# A nanobody against a YbjN domain-containing protein

The target is a YbjN domain-containing protein from the Bacteroidota/Chlorobiota group.

Target sequence: MSSQFTHSIKLIEELLGVEFSNDGNLYSVNLKNSKTHTDIHVELHLEAENNFLVSVYTNNCHLQLQNCSNIIVSNMLEEFIFTSETEEFISGMIISKQGDCSLYSNVKKSILNSDFSELNSEKLLSAVALSITESAN

Starting nanobody, numbered sequentially rather than by an antibody scheme: QVQLVESGGGLVQVGGSLRLSCVVSGSTENYIALGWYRQAPGKRREMVADIFSNGGTNYAGSVKGRFTISRDNAKKTSYLQMNNVKPEDTGVYYCRLISSSSYWGQGTQVTVSS

Backbone model:
Amino acid sequence: MSSQFTHSIKLIEELLGVEFSNDGNLYSVNLKNSKTHTDIHVELHLEAENNFLVSVYTNNCHLQLQNCSNIIVSNMLEEFIFTSETEEFISGMIISKQGDCSLYSNVKKSILNSDFSELNSEKLLSAVALSITESAN
Amino acid sequence: QVQLVESGGGLVQVGGSLRLSCVVSGSTENYIALGWYRQAPGKRREMVADIFSNGGTNYAGSVKGRFTISRDNAKKTSYLQMNNVKPEDTGVYYCRLISSSSYWGQGTQVTVSS
Repeated sequence: MSSQFTHSIKLIEELLGVEFSNDGNLYSVNLKNSKTHTDIHVELHLEAENNFLVSVYTNNCHLQLQNCSNIIVSNMLEEFIFTSETEEFISGMIISKQGDCSLYSNVKKSILNSDFSELNSEKLLSAVALSITESAN
Repeated sequence: QVQLVESGGGLVQVGGSLRLSCVVSGSTENYIALGWYRQAPGKRREMVADIFSNGGTNYAGSVKGRFTISRDNAKKTSYLQMNNVKPEDTGVYYCRLISSSSYWGQGTQVTVSS
């Protein structure tokens, strides 16, 4: 388990005010959605390398994002983001401190109009969410 | 203390059917979902099916249309109906309860033979 992963976990814990439970390769934490007052259960399943699976349960949905390699924590937006990336595509699971969850899969990097070499994935996924909404229209 | 006990595993012929049960004992006042996972030798544990507290269901693509998850809240039991089983369905099946924490059963073996 990398020091970047451990550091990012601590940043999420600071944002949420709660600690992850750790049982071997499984990290888990509960949130509550502030609008619905329902529980959100977040799991990170570590792989042998610097990859992990994100699994999020709500009272009506089970979202998964495979092959995640990066965690971004935004105190300003009060969100944390897990990303999975190939040469052409990026996917992300965005979770807010208020328990809102969004999954964006296989968004072409070319529509982000960005240089990916030094990018903050938080901004990329926010722009992706807006771009997908406009494209689906 | 929450405990989950699976039953109903065993040997089943290709194309056959089997029903697994998972009884939840102990107190869990609010839960998010009940689920089934499976693990074949040398593979990672994988999701098979979920039933959510609101009654909705979710299935892995490999079992959709063949397996059905259900529950009986009065008996605190979830069921996995396995129809038209295939050799790749062989493995240890674990039930799960997702609440403020997540809990696993000890597993029940399902072996699909030709």

All structures and outcomes here are a model's predictions, plausible but untested by experiment.

## CDR2 and the CDR3 serines

What happens with S to D at position 53 and S to Q at position 101 of the nanobody? The variant is predicted to bind more weakly than its parent, the starting design. S53 in CDR2 only grazes target N59, and S101 in CDR3 grazes target H41. The model cannot place the variant reliably, so the cause is unclear.

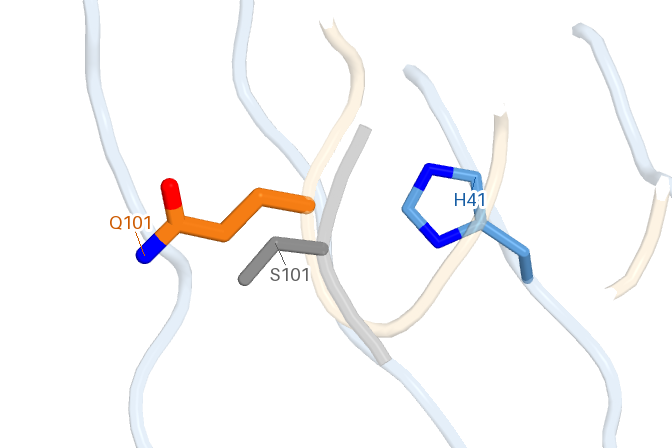
S to Q at position 101 near target H41, with the old side chain gray, the new one orange and the target blue. Here and below, any dashes link polar atoms that lie close in one sampled model; the text counts only contacts that most of the models share.

How about F to W at position 52 with S to R at position 53? Predicted binding is far weaker. The parent's F52 lies against the target stretch N59, N60, C61 and H62. A larger ring with a long, charged neighbor may crowd this spot, though no dependable pose shows it.

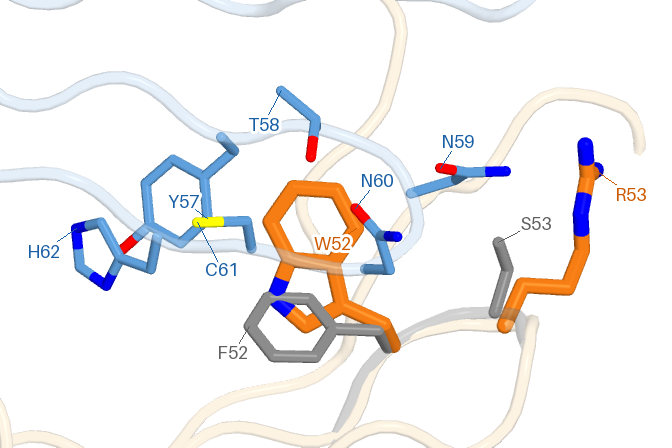
F to W at position 52 and S to R at position 53, laid onto the parent's pose by target Y57 to H62.

What does N to R at position 54 do alone? This design is expected to bind more weakly. The binder's N54 rests on target N60, in a loop. Arginine's length or charge may suit that neutral, polar patch poorly, but its placement is uncertain.

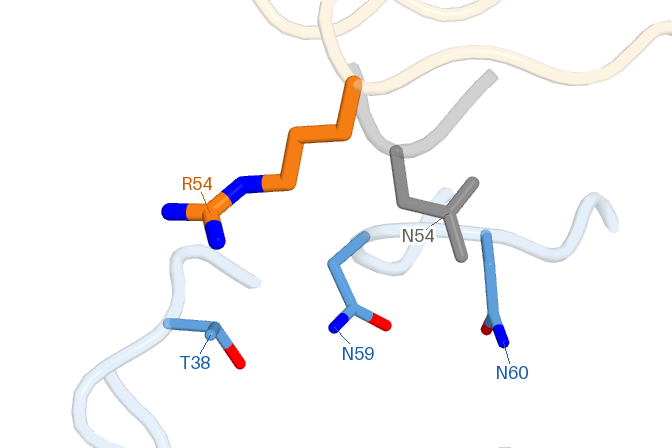
N to R at position 54, with target T38, N59 and N60.

And S to Q at both positions 100 and 102? The pair is predicted to bind more weakly. Both CDR3 serines brush target H41, with S100 also near target N30 and S102 near target E43. Such light contacts do not explain the loss.

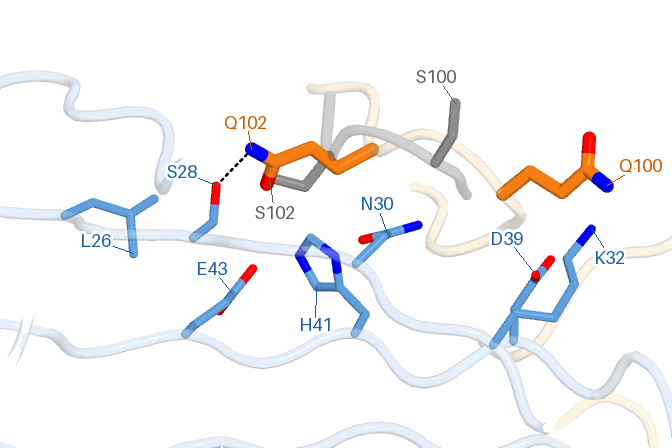
S to Q at positions 100 and 102, with target residues including N30, H41 and E43.

What follows from N to T at position 54 and S to H at position 102? Weaker binding is predicted. Threonine branches close to the backbone where N54 meets target N60, and histidine adds a ring near target H41 and E43. With the pose unresolved, either could be responsible.

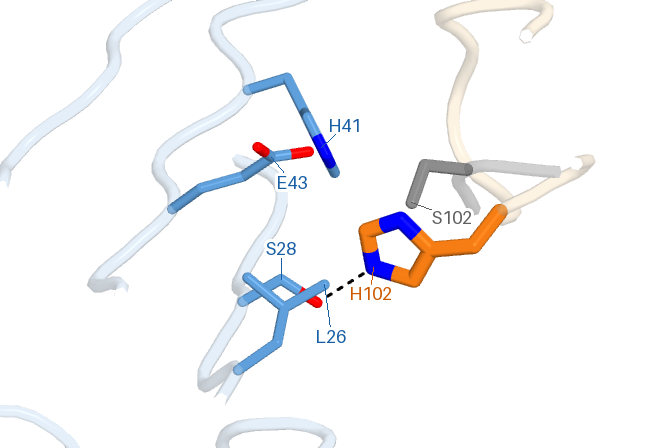
S to H at position 102, with target L26, S28, H41 and E43.

How does N to Q at position 54 fare? It is predicted to bind about as tightly as the parent, which stays in place. Glutamine keeps the amide on a longer arm and leans on target N59 instead of N60, apparently an even trade.

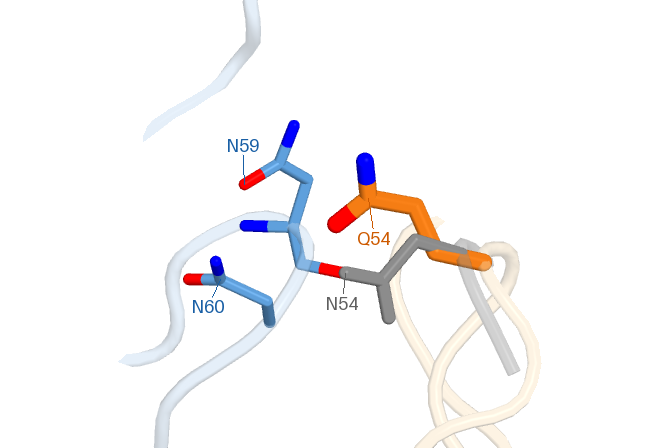
N to Q at position 54, with target N59 and N60.

## CDR3 and the neighboring loops

What about R to Q at position 96 with S to R at position 101? The model expects far weaker binding. In the parent, R96 forms a salt bridge with target E43 and a hydrogen bond to target Y57. Neutral glutamine cannot keep that bridge, a likely cost, although the arginine at 101 may contribute.

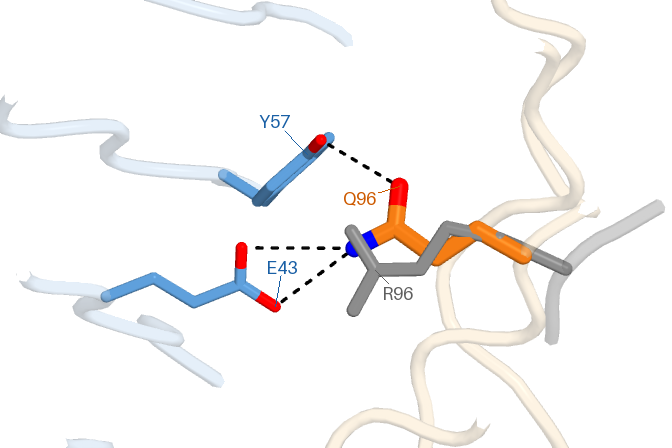
R to Q at position 96, with target E43 and Y57.

Where does S to I at position 99 lead? Binding is predicted to weaken. The binder's S99 hydrogen-bonds to target N30 through its backbone, which isoleucine could also do. The branched side chain might alter the loop's shape, but there is no trustworthy pose to check.

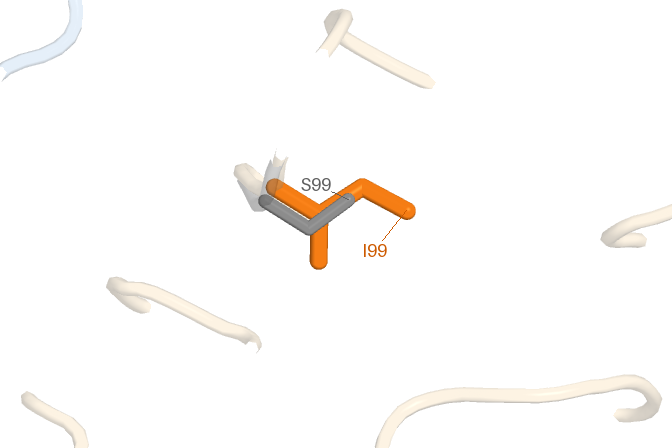
S to I at position 99, with no target residue close enough to draw.

What comes of I to Y at position 32 and S to Q at position 53? Together they are predicted to bind more weakly. I32, in CDR1, nestles against target D39, Y57 and T58. Tyrosine may be too bulky there, though its effect cannot be separated from the glutamine's.

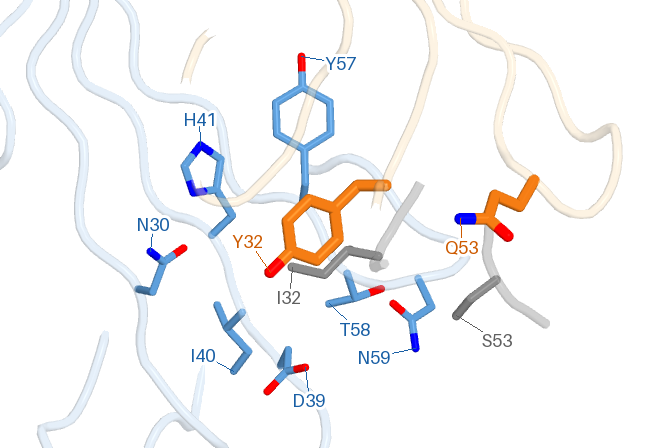
I to Y at position 32 and S to Q at position 53, with target residues including D39, Y57 and N59.

How do N to H at position 54 and S to Y at position 100 compare? They too give weaker predicted binding. Rings replace small polar groups beside target N60 and N30, respectively. The variant finds no convincing pose, leaving the reason open.

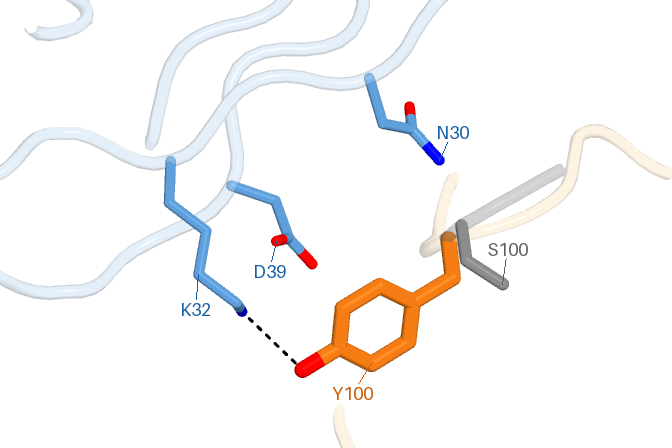
S to Y at position 100, with target N30, K32 and D39.

What does S to E at position 100 do? The variant is predicted to bind more tightly and becomes the parent. E100 still only skims target N30 and no longer reaches target H41, while binder A33 gains a contact with target Y57. The glutamate shows no salt bridge, so the benefit may be indirect.

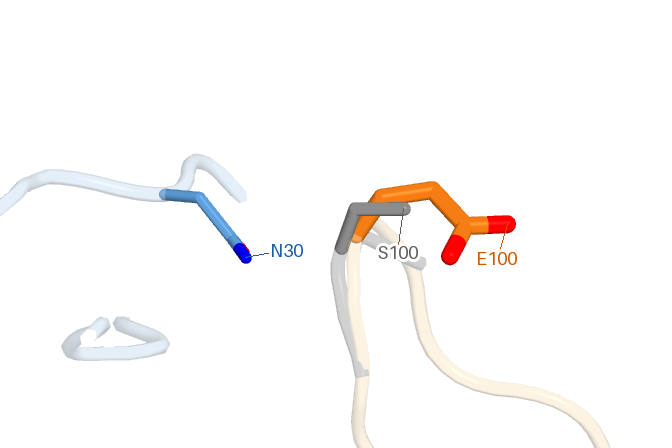
S to E at position 100, with target N30.

## The surface around target Y57 and H62

What happens with D to P at position 50 and S to T at position 99? This pair is predicted to bind far more weakly than the new parent. Proline cannot make D50's hydrogen bond to target H62 and may distort the binder's strand. Threonine also adds branching at 99, whose backbone bonds to target N30, so the blame may be shared.

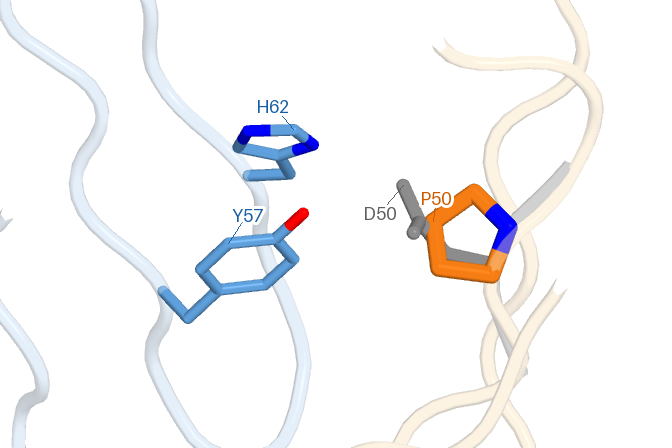
D to P at position 50, laid onto the parent's pose by target Y57 and H62.

And I to V at position 32 with S to T at position 53? Predicted binding falls sharply. I32 now touches target H41 as well as D39, Y57 and T58, and the shorter valine might fill that space less well. Threonine could also fit poorly near target N59, but the modelled complex is too uncertain to say.

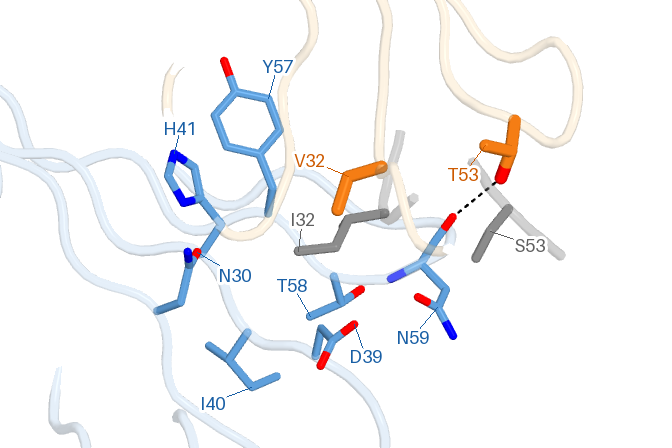
I to V at position 32 and S to T at position 53, with target residues including H41, Y57 and N59.

How about I to L at position 32 with N to Q at position 54? This design is expected to bind more tightly, and both mutations are carried forward. L32 keeps isoleucine's contacts and extends to target N59. Q54 preserves a backbone-to-backbone hydrogen bond with that same residue and moves its side chain there from target N60. Glutamine alone made little difference on the earlier parent, which hints at a role for leucine, though leucine is never tested alone.

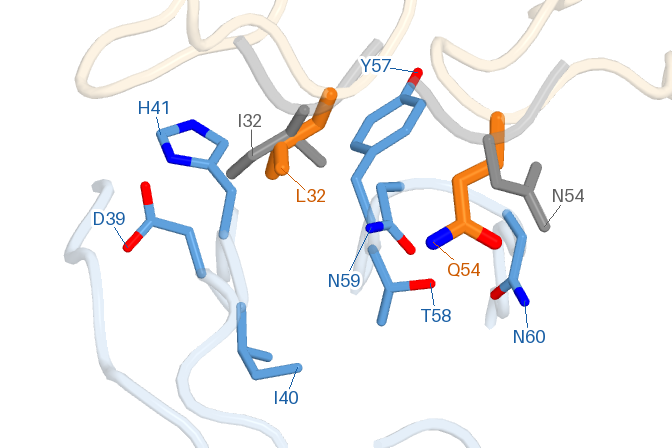
I to L at position 32 and N to Q at position 54, with target residues including H41, Y57, N59 and N60.

What of F to W at position 52 with S to N at position 53? Much weaker binding is predicted. As in the earlier tryptophan trial, F52's fit along target N59 to H62 gives way to an undetermined pose. Both trials also replace S53, so the larger ring is only one suspect.

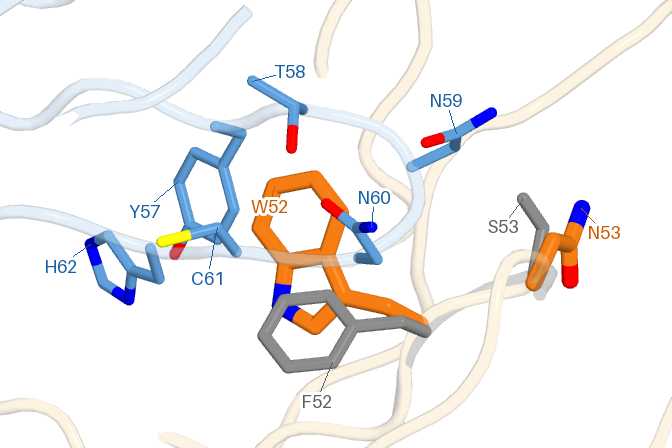
F to W at position 52 and S to N at position 53, laid onto the parent's pose by target Y57 to H62.

What results from A to L at position 33 and F to D at position 52? The variant is predicted to bind far more weakly. The small A33 sits against target Y57, where leucine may lack room, and aspartate removes the ring lying along target N59 to H62. No reliable structure separates these effects.

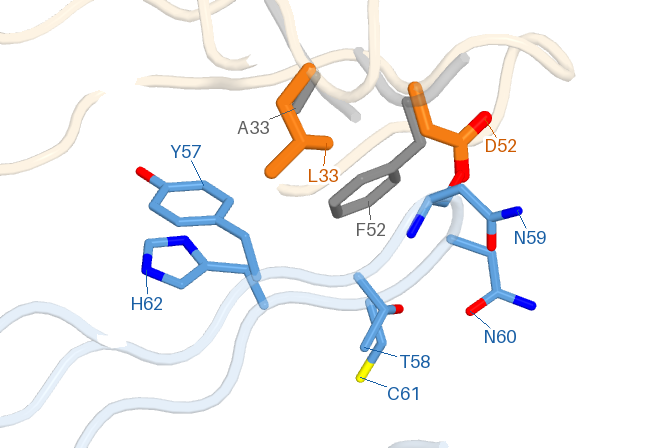
A to L at position 33 and F to D at position 52, laid onto the parent's pose by target Y57 to H62.

What about F to D at position 52 with I to V at position 98? This combination is predicted to bind more tightly and becomes the parent. The nanobody shifts on the target, with D52 keeping only target H62 and V98 keeping target Y57 but leaving H41. Binder L32 loses target T58 and N59, while framework Y37 trades its hydrogen bond to target Y57 for contact with target H45. Binder E46 meets target E47, an awkward pairing of like charges.

The smaller side chains may allow this new seating, but neither earns the credit alone. Since D52 appears here and in the previous trial, its effect seems to depend on the accompanying mutation.

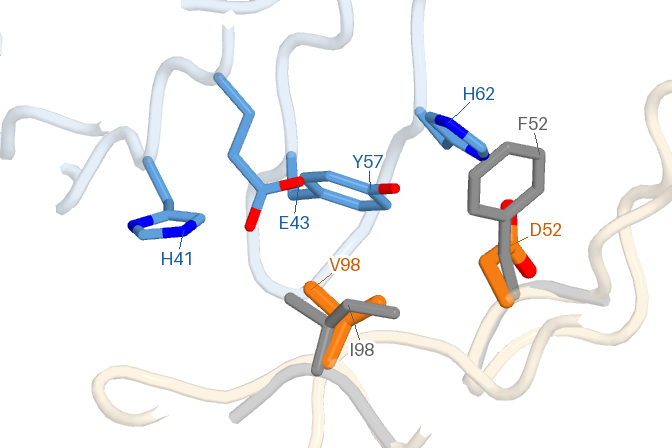
F to D at position 52 and I to V at position 98, with the old binder laid onto the new pose by target H41, E43, Y57 and H62.

## What this target wants

The best design carries L32, D52, Q54, V98 and E100. It is predicted to bind far more tightly than the start, with moderate confidence in its modelled interface.

Final sequence: QVQLVESGGGLVQVGGSLRLSCVVSGSTENYLALGWYRQAPGKRREMVADIDSQGGTNYAGSVKGRFTISRDNAKKTSYLQMNNVKPEDTGVYYCRLVSESSYWGQGTQVTVSS

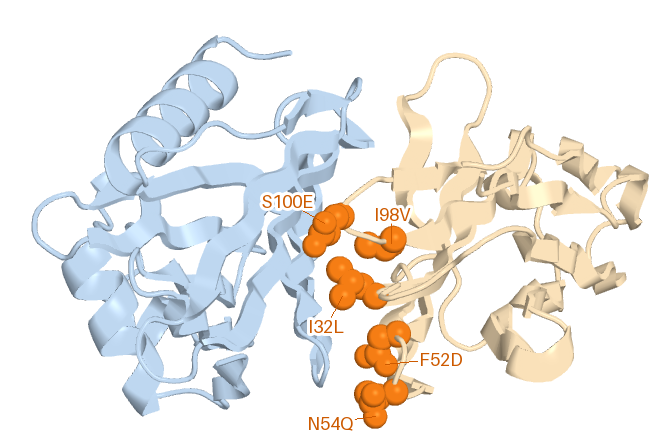
The final complex, with the target pale blue, the binder pale orange and the side chains that differ from the start as orange spheres.

The predictions favor modest hydrophobic side chains around target Y57, supplied by binder L32, A33 and V98, and a positive R96 paired with target E43. CDR2 contributes polar groups: D52 touches target H62, while D50, Q54 and N58 hydrogen-bond to target Q64, the N59 backbone and H62, respectively. Binder Y37, R44, M47 and Y59 extend the interface toward target H45, E47 and Q66. Glutamate is favored at binder position 100, though its contacts do not show why.

The mutations to be wary of in the binder are arginine at 54 and isoleucine at 99, each unfavorable alone. Evidence from pairs also argues against tryptophan at 52, tyrosine or valine at 32, leucine at 33, proline at 50 and losing the charge at 96. Every variant that replaces S53 is predicted to bind more weakly, always alongside another mutation, so serine remains the safer choice there.